# Side-chain changes in a minibinder for an archaeal dihydroneopterin aldolase/epimerase domain

The target was a dihydroneopterin aldolase/epimerase domain-containing protein from Archaea.

Target sequence: MLNLTTPHLISAISNIGSKEWSTIRLENSIKSIDVGAHDYEKGVEQPVRFDIEVMLNEAKKPKNDDLGEILDYEFLHDAVEKNISSRNSLLETIASNILVEILEPEKVIAVVVCITKLSPEGFDGAFGCTLVRLKPNFLT

Starting binder sequence: SKEELIERLKELLEELMDQSEWDSSIVRNAQVAGTLIFALENSEENADEDLSFRTHYRQNKKGVTFSVYDADNNEVTYKFPKKQ

In silico complex, binder last:
Amino acid sequence: MLNLTTPHLISAISNIGSKEWSTIRLENSIKSIDVGAHDYEKGVEQPVRFDIEVMLNEAKKPKNDDLGEILDYEFLHDAVEKNISSRNSLLETIASNILVEILEPEKVIAVVVCITKLSPEGFDGAFGCTLVRLKPNFLT
Amino acid sequence: SKEELIERLKELLEELMDQSEWDSSIVRNAQVAGTLIFALENSEENADEDLSFRTHYRQNKKGVTFSVYDADNNEVTYKFPKKQ
Repeated sequence: MLNLTTPHLISAISNIGSKEWSTIRLENSIKSIDVGAHDYEKGVEQPVRFDIEVMLNEAKKPKNDDLGEILDYEFLHDAVEKNISSRNSLLETIASNILVEILEPEKVIAVVVCITKLSPEGFDGAFGCTLVRLKPNFLT
Repeated sequence: SKEELIERLKELLEELMDQSEWDSSIVRNAQVAGTLIFALENSEENADEDLSFRTHYRQNKKGVTFSVYDADNNEVTYKFPKKQ
């Protein structure tokens, strides 16, 4: 059921839980943005990767991005663009604001927002945060 | 069952991190798996409200560490050292 190549873990898990939901995803969306709490980060754009997975409370029908429904991409893309238009100190602030927008539709039952600094100064790897919101009946 | 799902998630997390290289998609899936394990183990039967979690992670040449926090700042930490 679950495997290492599954790019949208929440969707795979919900199928194990015997409910079928629609999903939409934004993967590997890299933006150059001004973010960070350190003085050396202020006024300097850095590459930040956004990955978002959303599960919708709908009958299993062709509404996910696997069937070419383009409007689902715009929903997630617009949420990111609205919330990176001004500077933030914390990745969590950006992620929280994106999460709030994505949760506005009643049909959204689970959201994962993952934000990664790809080139953090003085660090030889990656640094990031992930916010997860699960509606009360997601695991039933 | 909930317990079966938790066990499957733990197996997935181990498989994801039992590799010589960790690209960003592997680490992302590991964070999600760790978050879901924490959620399932700690949110049973009281979920009248949305469940919120945040994860902070660090990846470097020594390995990957991430911590999952719930809304009350309860924490679980996962550490995956790179092979010596």

All structures here were computed rather than measured, so every effect on binding is a prediction.

## L5K

In the binder's first helix, L5 rested against the target's I13 and I16. With L5K engineered in, the target was predicted to find the binder a far tighter partner, and this design became the current lead. The lysine still packed on I13 and added hydrogen bonds to the target backbone at I13 and L139. Its long stem probably preserved hydrophobic contact while its amine reached carbonyl oxygens that leucine could not engage.

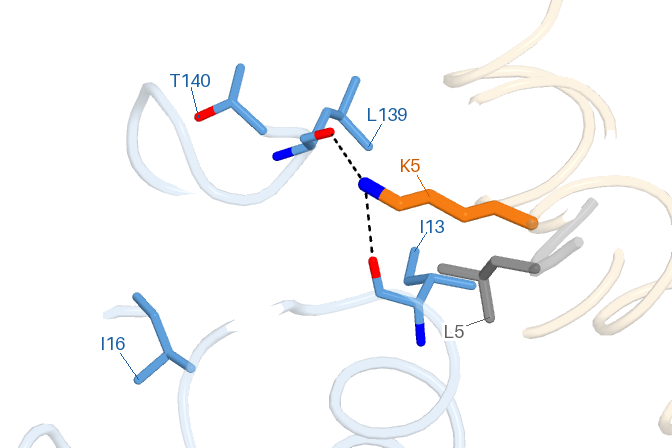
L5K beside target I13, I16, L139 and T140, with the old side chain gray, the new one orange and target residues blue. Each close-up shows one of several predicted models, with close polar atoms joined by dashes; the text counts only contacts that most of the models share.

## F53Y, Y57W and Q59V

On the binder's first strand, F53, Y57 and Q59 paired backbone to backbone with target V132, G128 and A126. Y57 also packed around target C114 and hydrogen-bonded to T116. Carrying these changes, the binder was expected to bind about as before, and they were not retained. The pairing survived, as backbone bonds often do when side chains change. W57 covered similar ground and bonded to target T130 instead, suggesting that another large aromatic could serve here.

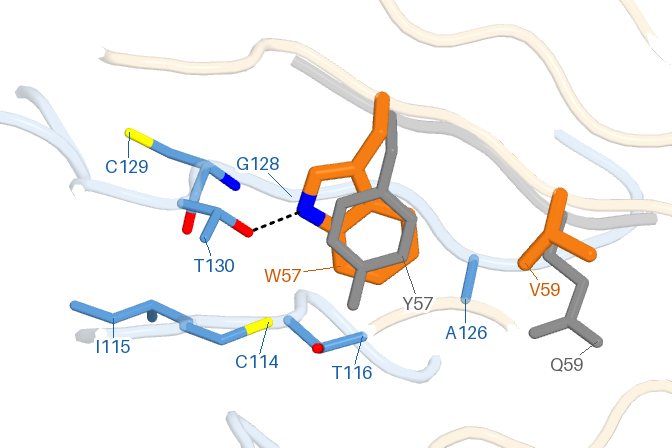
Y57W and Q59V with target C114, T116, A126, G128 and T130.

## R8L, S43T and F53Y

Binder R8, in the first helix, and S43, in a loop, only grazed target A12 and L139, while F53 paired with V132. In models of the complex, this variant bound about as favorably as the current lead, which stayed in place. L8 and T43 made no lasting contact and Y53 kept the backbone bond, so these side chains probably mattered little.

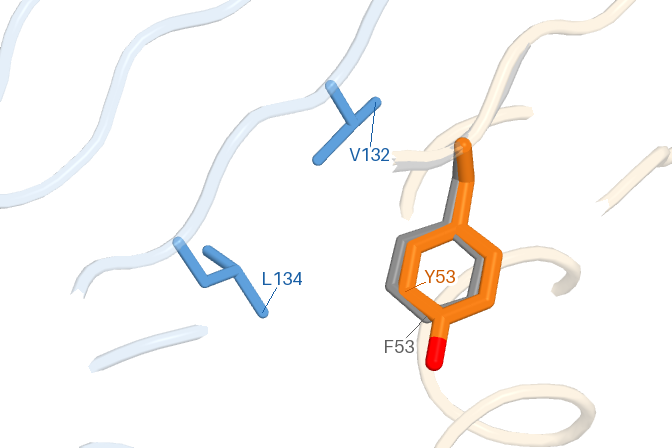
F53Y beside target V132 and L134.

## N29S, L36A and E49W

In the binder's second helix, N29 contacted target L4 and L36 packed on L9 and I10; E49, in a loop, brushed target P136. These changes, placed in the current lead, shifted predicted binding very unfavorably and were dropped. S29 kept a backbone hydrogen bond to L4, A36 reached only I13, and W49 skimmed the surface around P136. Lost hydrophobic bulk at position 36 was a plausible cause, though it was not isolated.

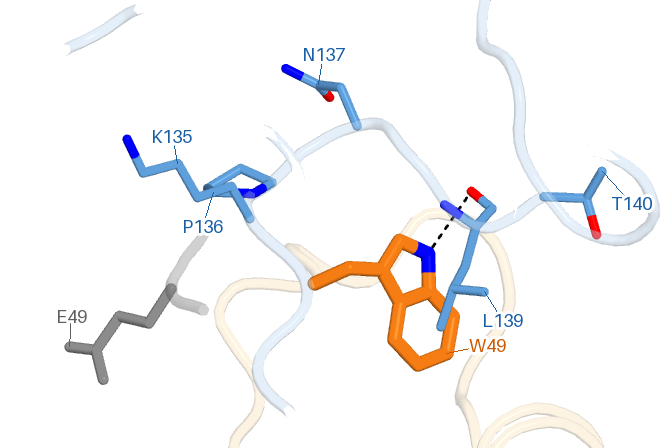
E49W near target K135, P136, N137 and L139, with the old binder laid onto the new pose.

## S1G

The binder's first residue, S1, had no stable contact with the target. The change to glycine essentially left predicted binding as it was and was not kept. G1 also stayed off the interface, which probably explained the indifference.

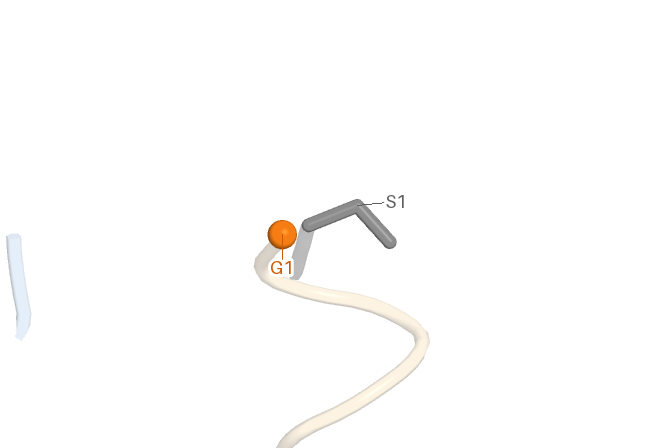
S1G, with no target residue close enough to be drawn.

## K5M, R28T and D50E

Binder K5 bonded to the target backbone, and loop residue D50 lay against target K135. R28, in the second helix, formed salt bridges with target E27 and D51 and packed on V112 and C114. With these substitutions, the target was expected to find the binder a much looser partner, so the current lead stood. M5 packed like the original leucine, without hydrogen bonds, and T28 touched only C114. E50 gained a salt bridge to target R133, which apparently could not offset losing the positively charged side chains.

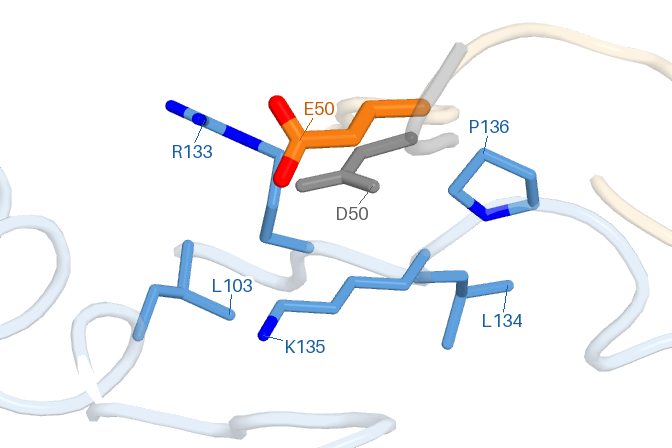
D50E near target R133, L134, K135 and P136.

## S24D

S24, in the binder's second helix, made only glancing contact with target R49. Bearing S24D, the binder was predicted to bind less readily, and the change was discarded. The aspartate formed a salt bridge with R49, so its contacts did not explain the decline. An exposed ion pair may not repay the cost of stripping water from its charges.

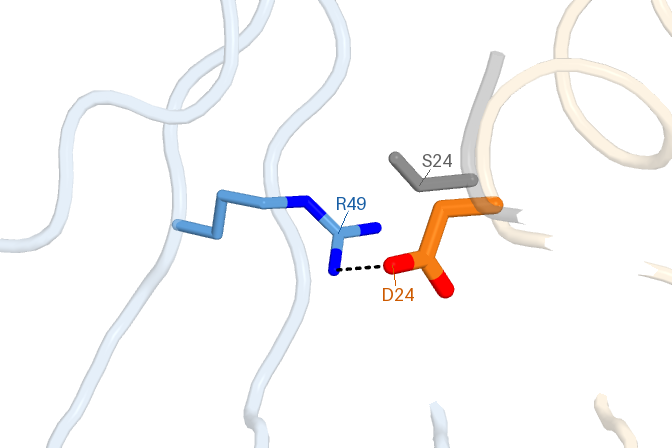
S24D beside target R49.

## Y57R, R58V and N60H

Along the binder's first strand, Y57 covered target C114, T116, G128 and C129, R58 lay on F123, and N60 on D124. The modelled variant bound far less favorably than the current lead and was set aside. V58 and H60 both packed on target F123. R57 retained the hydrogen bonds to T116 and G128 but lost the tyrosine's packing, hinting that polar bonds could not replace the ring, although the other changes may have contributed.

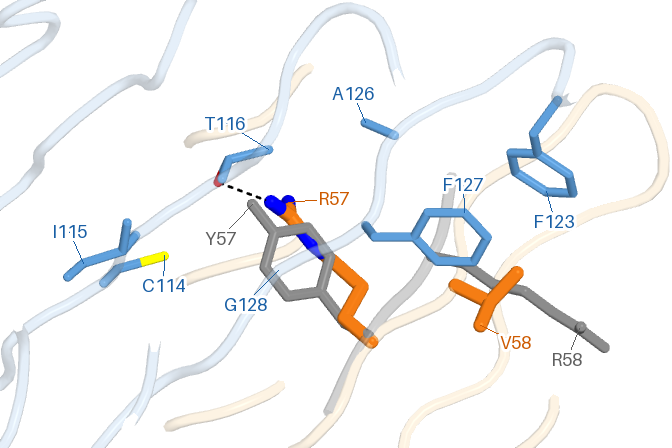
Y57R and R58V with target C114, T116, F123, F127 and G128.

## L36E

Binder L36 packed from the second helix onto target L9 and I10. Placed alone in the current lead, L36E shifted computed binding sharply for the worse and was rejected. The glutamate bonded to target S11 instead, and the binder's K5 and L12 also lost contacts. A charge was probably too costly to bury in this hydrophobic patch. Together with the alanine design, this pointed to a need for nonpolar bulk.

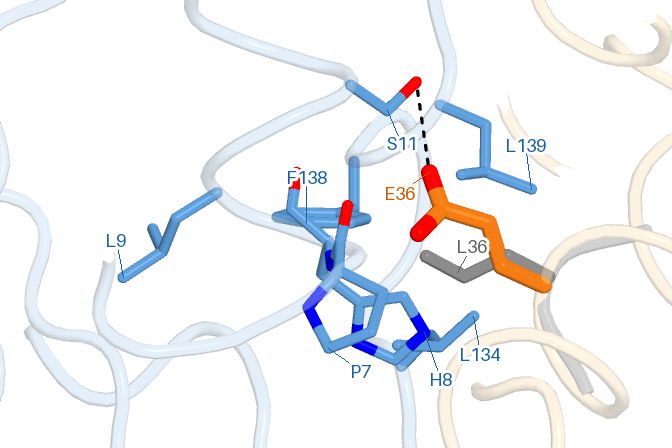
L36E among target P7, L9, S11, L134 and L139.

## L12F, I26P and A47G

L12, in the binder's first helix, packed on target L4 and L9. I26, in the second helix, lay off the interface, and loop residue A47 grazed target P136 and N137. The net effect was to reduce predicted binding, and none was kept. All three positions contacted the target as before, leaving the cause unclear. Proline may have strained the helix, or glycine loosened the loop.

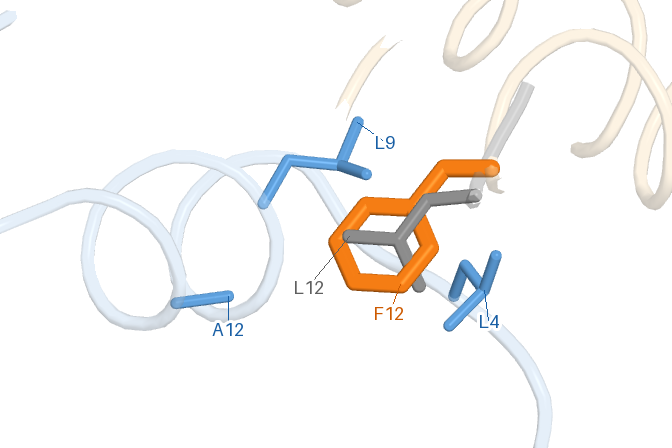
L12F beside target L4, L9 and A12.

## L12R, L51H and R54K

Binder L12 lay on target L4 and L9. On the binder's first strand, L51 paired with target L134 and packed on L139, while R54 formed a salt bridge with E92. Given these changes, the target was predicted to find the binder a tighter partner, and the design became the current lead. R12 kept the leucine's packing, H51 added packing on L134, and K54 packed on E92 while preserving the salt bridge. Binder E15 also reached target L4. Modest additions to preserved contacts may have accounted for the gain, but no single change could be credited.

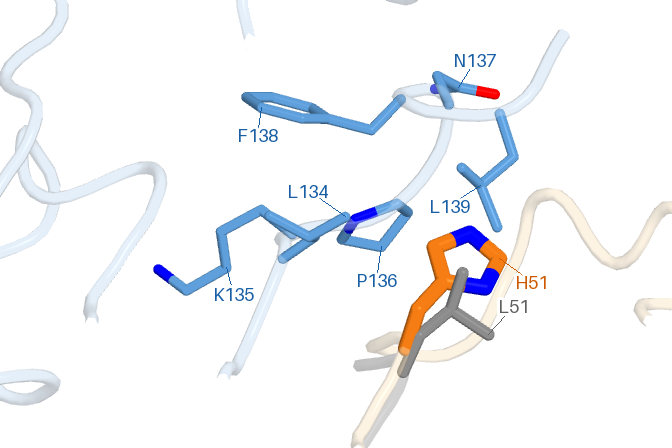
L51H with target L134, K135, P136 and L139.

## Q31D, A33E and Y57A

In the binder's second helix, Q31 hydrogen-bonded to target T130 and A33 brushed L9; on the strand, Y57 covered target C114, T116 and G128. So altered, the binder was expected to bind much less readily, and the current lead was unchanged. D31 and E33 kept their predecessors' contacts, but A57 made only backbone bonds and the binder shifted on the target. Removing the ring probably cost an anchor, though the added negative charges might also have hurt.

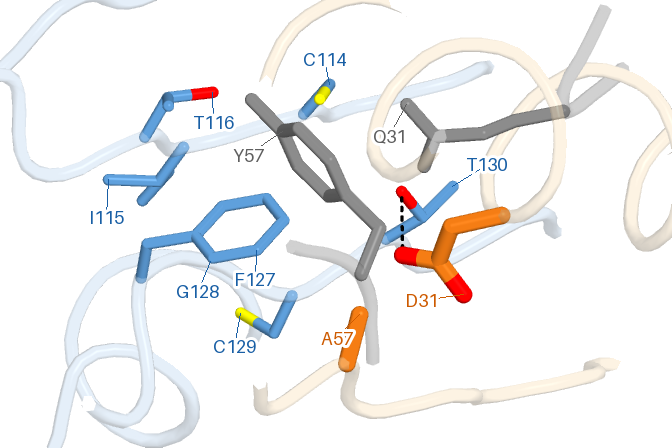
Y57A and Q31D with target C114, T116, F127, G128 and T130.

## R12M, R28H and Y57I

Binder R12 packed on target L4 and L9, R28 formed salt bridges with E27, D51 and E53, and Y57 lay over C114 and T116. In the computed complex, this variant bound far less favorably than the current lead and went no further. The binder again shifted. M12 left target L4 for A12, H28 lost the salt bridges, and I57 scarcely reached the target. Hydrophobicity alone seemed insufficient at position 57, although the losses could not be separated.

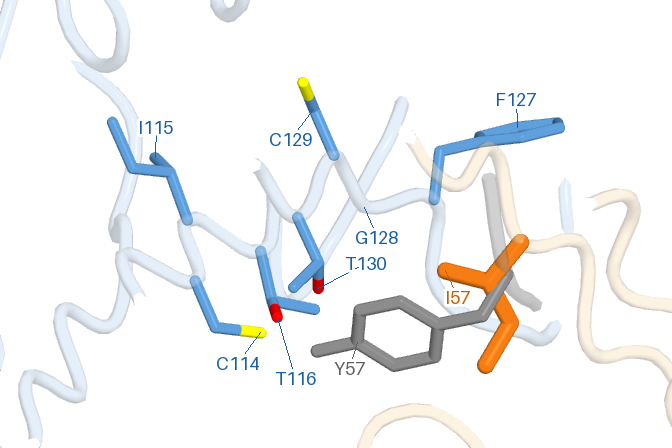
Y57I near target C114, T116, F127 and G128.

## R12M, R28I and H51L

Binder R12 and R28 began with the same contacts, and H51 packed on target L134 and L139. Introduced into the current lead, these changes moved predicted binding unfavorably and were not adopted. M12 touched only target L9, L51 kept just its backbone bond, and I28 packed on D51 and C114 without salt bridges. Every design replacing R28 had declined, consistent with a need for positive charge there, though each carried other changes.

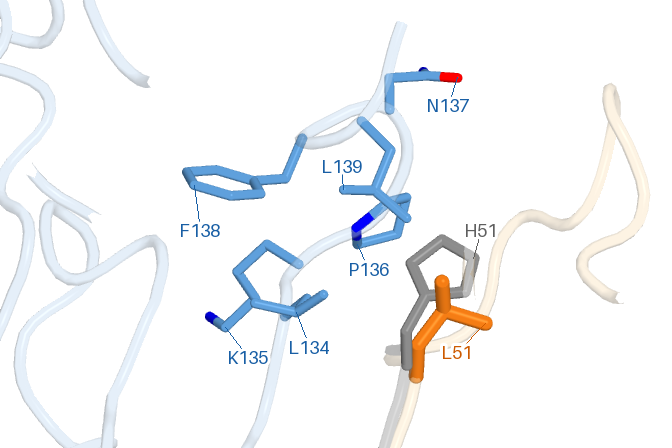
H51L with target L134, K135, P136 and L139.

## R8L, S52L and T55V

Binder R8 grazed target A12. On the binder's first strand, S52 hydrogen-bonded to target R133 and T55 paired with T130. Together, the changes boosted predicted binding, and this design became the current lead. L8 remained peripheral, and L52 gave up the hydrogen bond for light contact with target L99, V132 and R133. V55 kept the pairing and added packing on T130. Valine suits strands and offers a methyl in place of threonine's hydroxyl, which may have helped, but its share was not isolated.

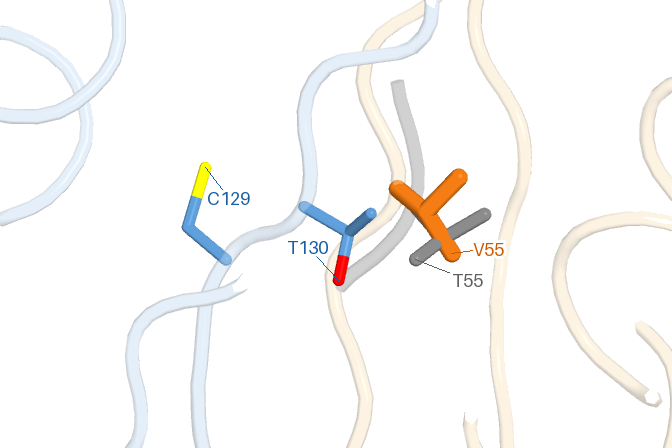
T55V beside target C129 and T130.

## L9F

The binder's L9, in its first helix, packed on the target's L9 and I13. With L9F built in, the target was predicted to find the binder a looser partner, and leucine was retained. The ring additionally reached target A12, but binder K5, L40 and H51 lost packing on I13, L139 and P136, respectively. The larger side chain may have displaced its neighbors.

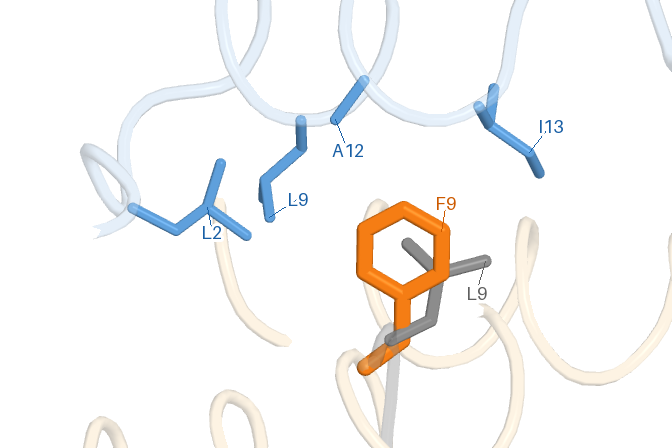
L9F among target L2, L9, A12 and I13.

## The final design

The best design carried L5K, R8L, L12R, L51H, S52L, R54K and T55V. It was predicted to bind far better than the starting binder, with a confidently modelled interface.

Final binder sequence: SKEEKIELLKERLEELMDQSEWDSSIVRNAQVAGTLIFALENSEENADEDHLFKVHYRQNKKGVTFSVYDADNNEVTYKFPKKQ

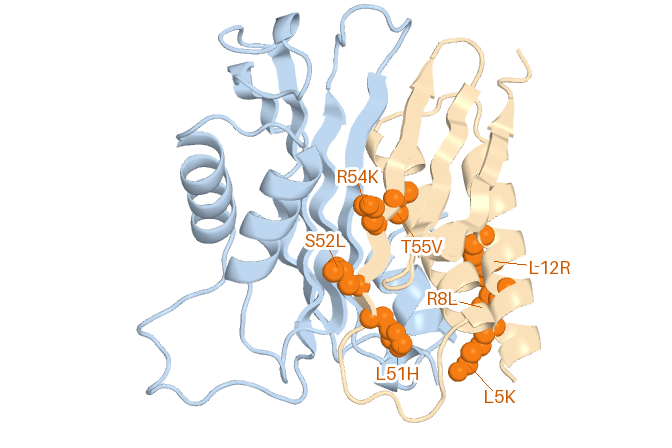
The final complex, with the target pale blue, the binder pale orange and side chains differing from the start as orange spheres.

## What the predictions favored

The predictions favored a binder strand spanning positions 51 to 59, paired with the target backbone from L134 to A126. On it, they preferred a large aromatic at 57 over target C114 and T116; designs with arginine, alanine or isoleucine there fared much worse, always alongside other changes. H51, K54 facing target E92, and V55 belonged to favorable combinations.

On the binder's helices, single changes supported lysine at 5, within reach of the target backbone, and leucines at 9 and 36 against the hydrophobic patch around target L9, I10 and I13. Combined changes suggested keeping arginine at 28, facing target E27 and D51, and a long side chain at 12 that reached target L4 and L9.

The models disfavored negative charge at binder position 36, phenylalanine at 9 and aspartate at 24. An added salt bridge or contact did not guarantee better predicted binding, particularly when existing packing was lost.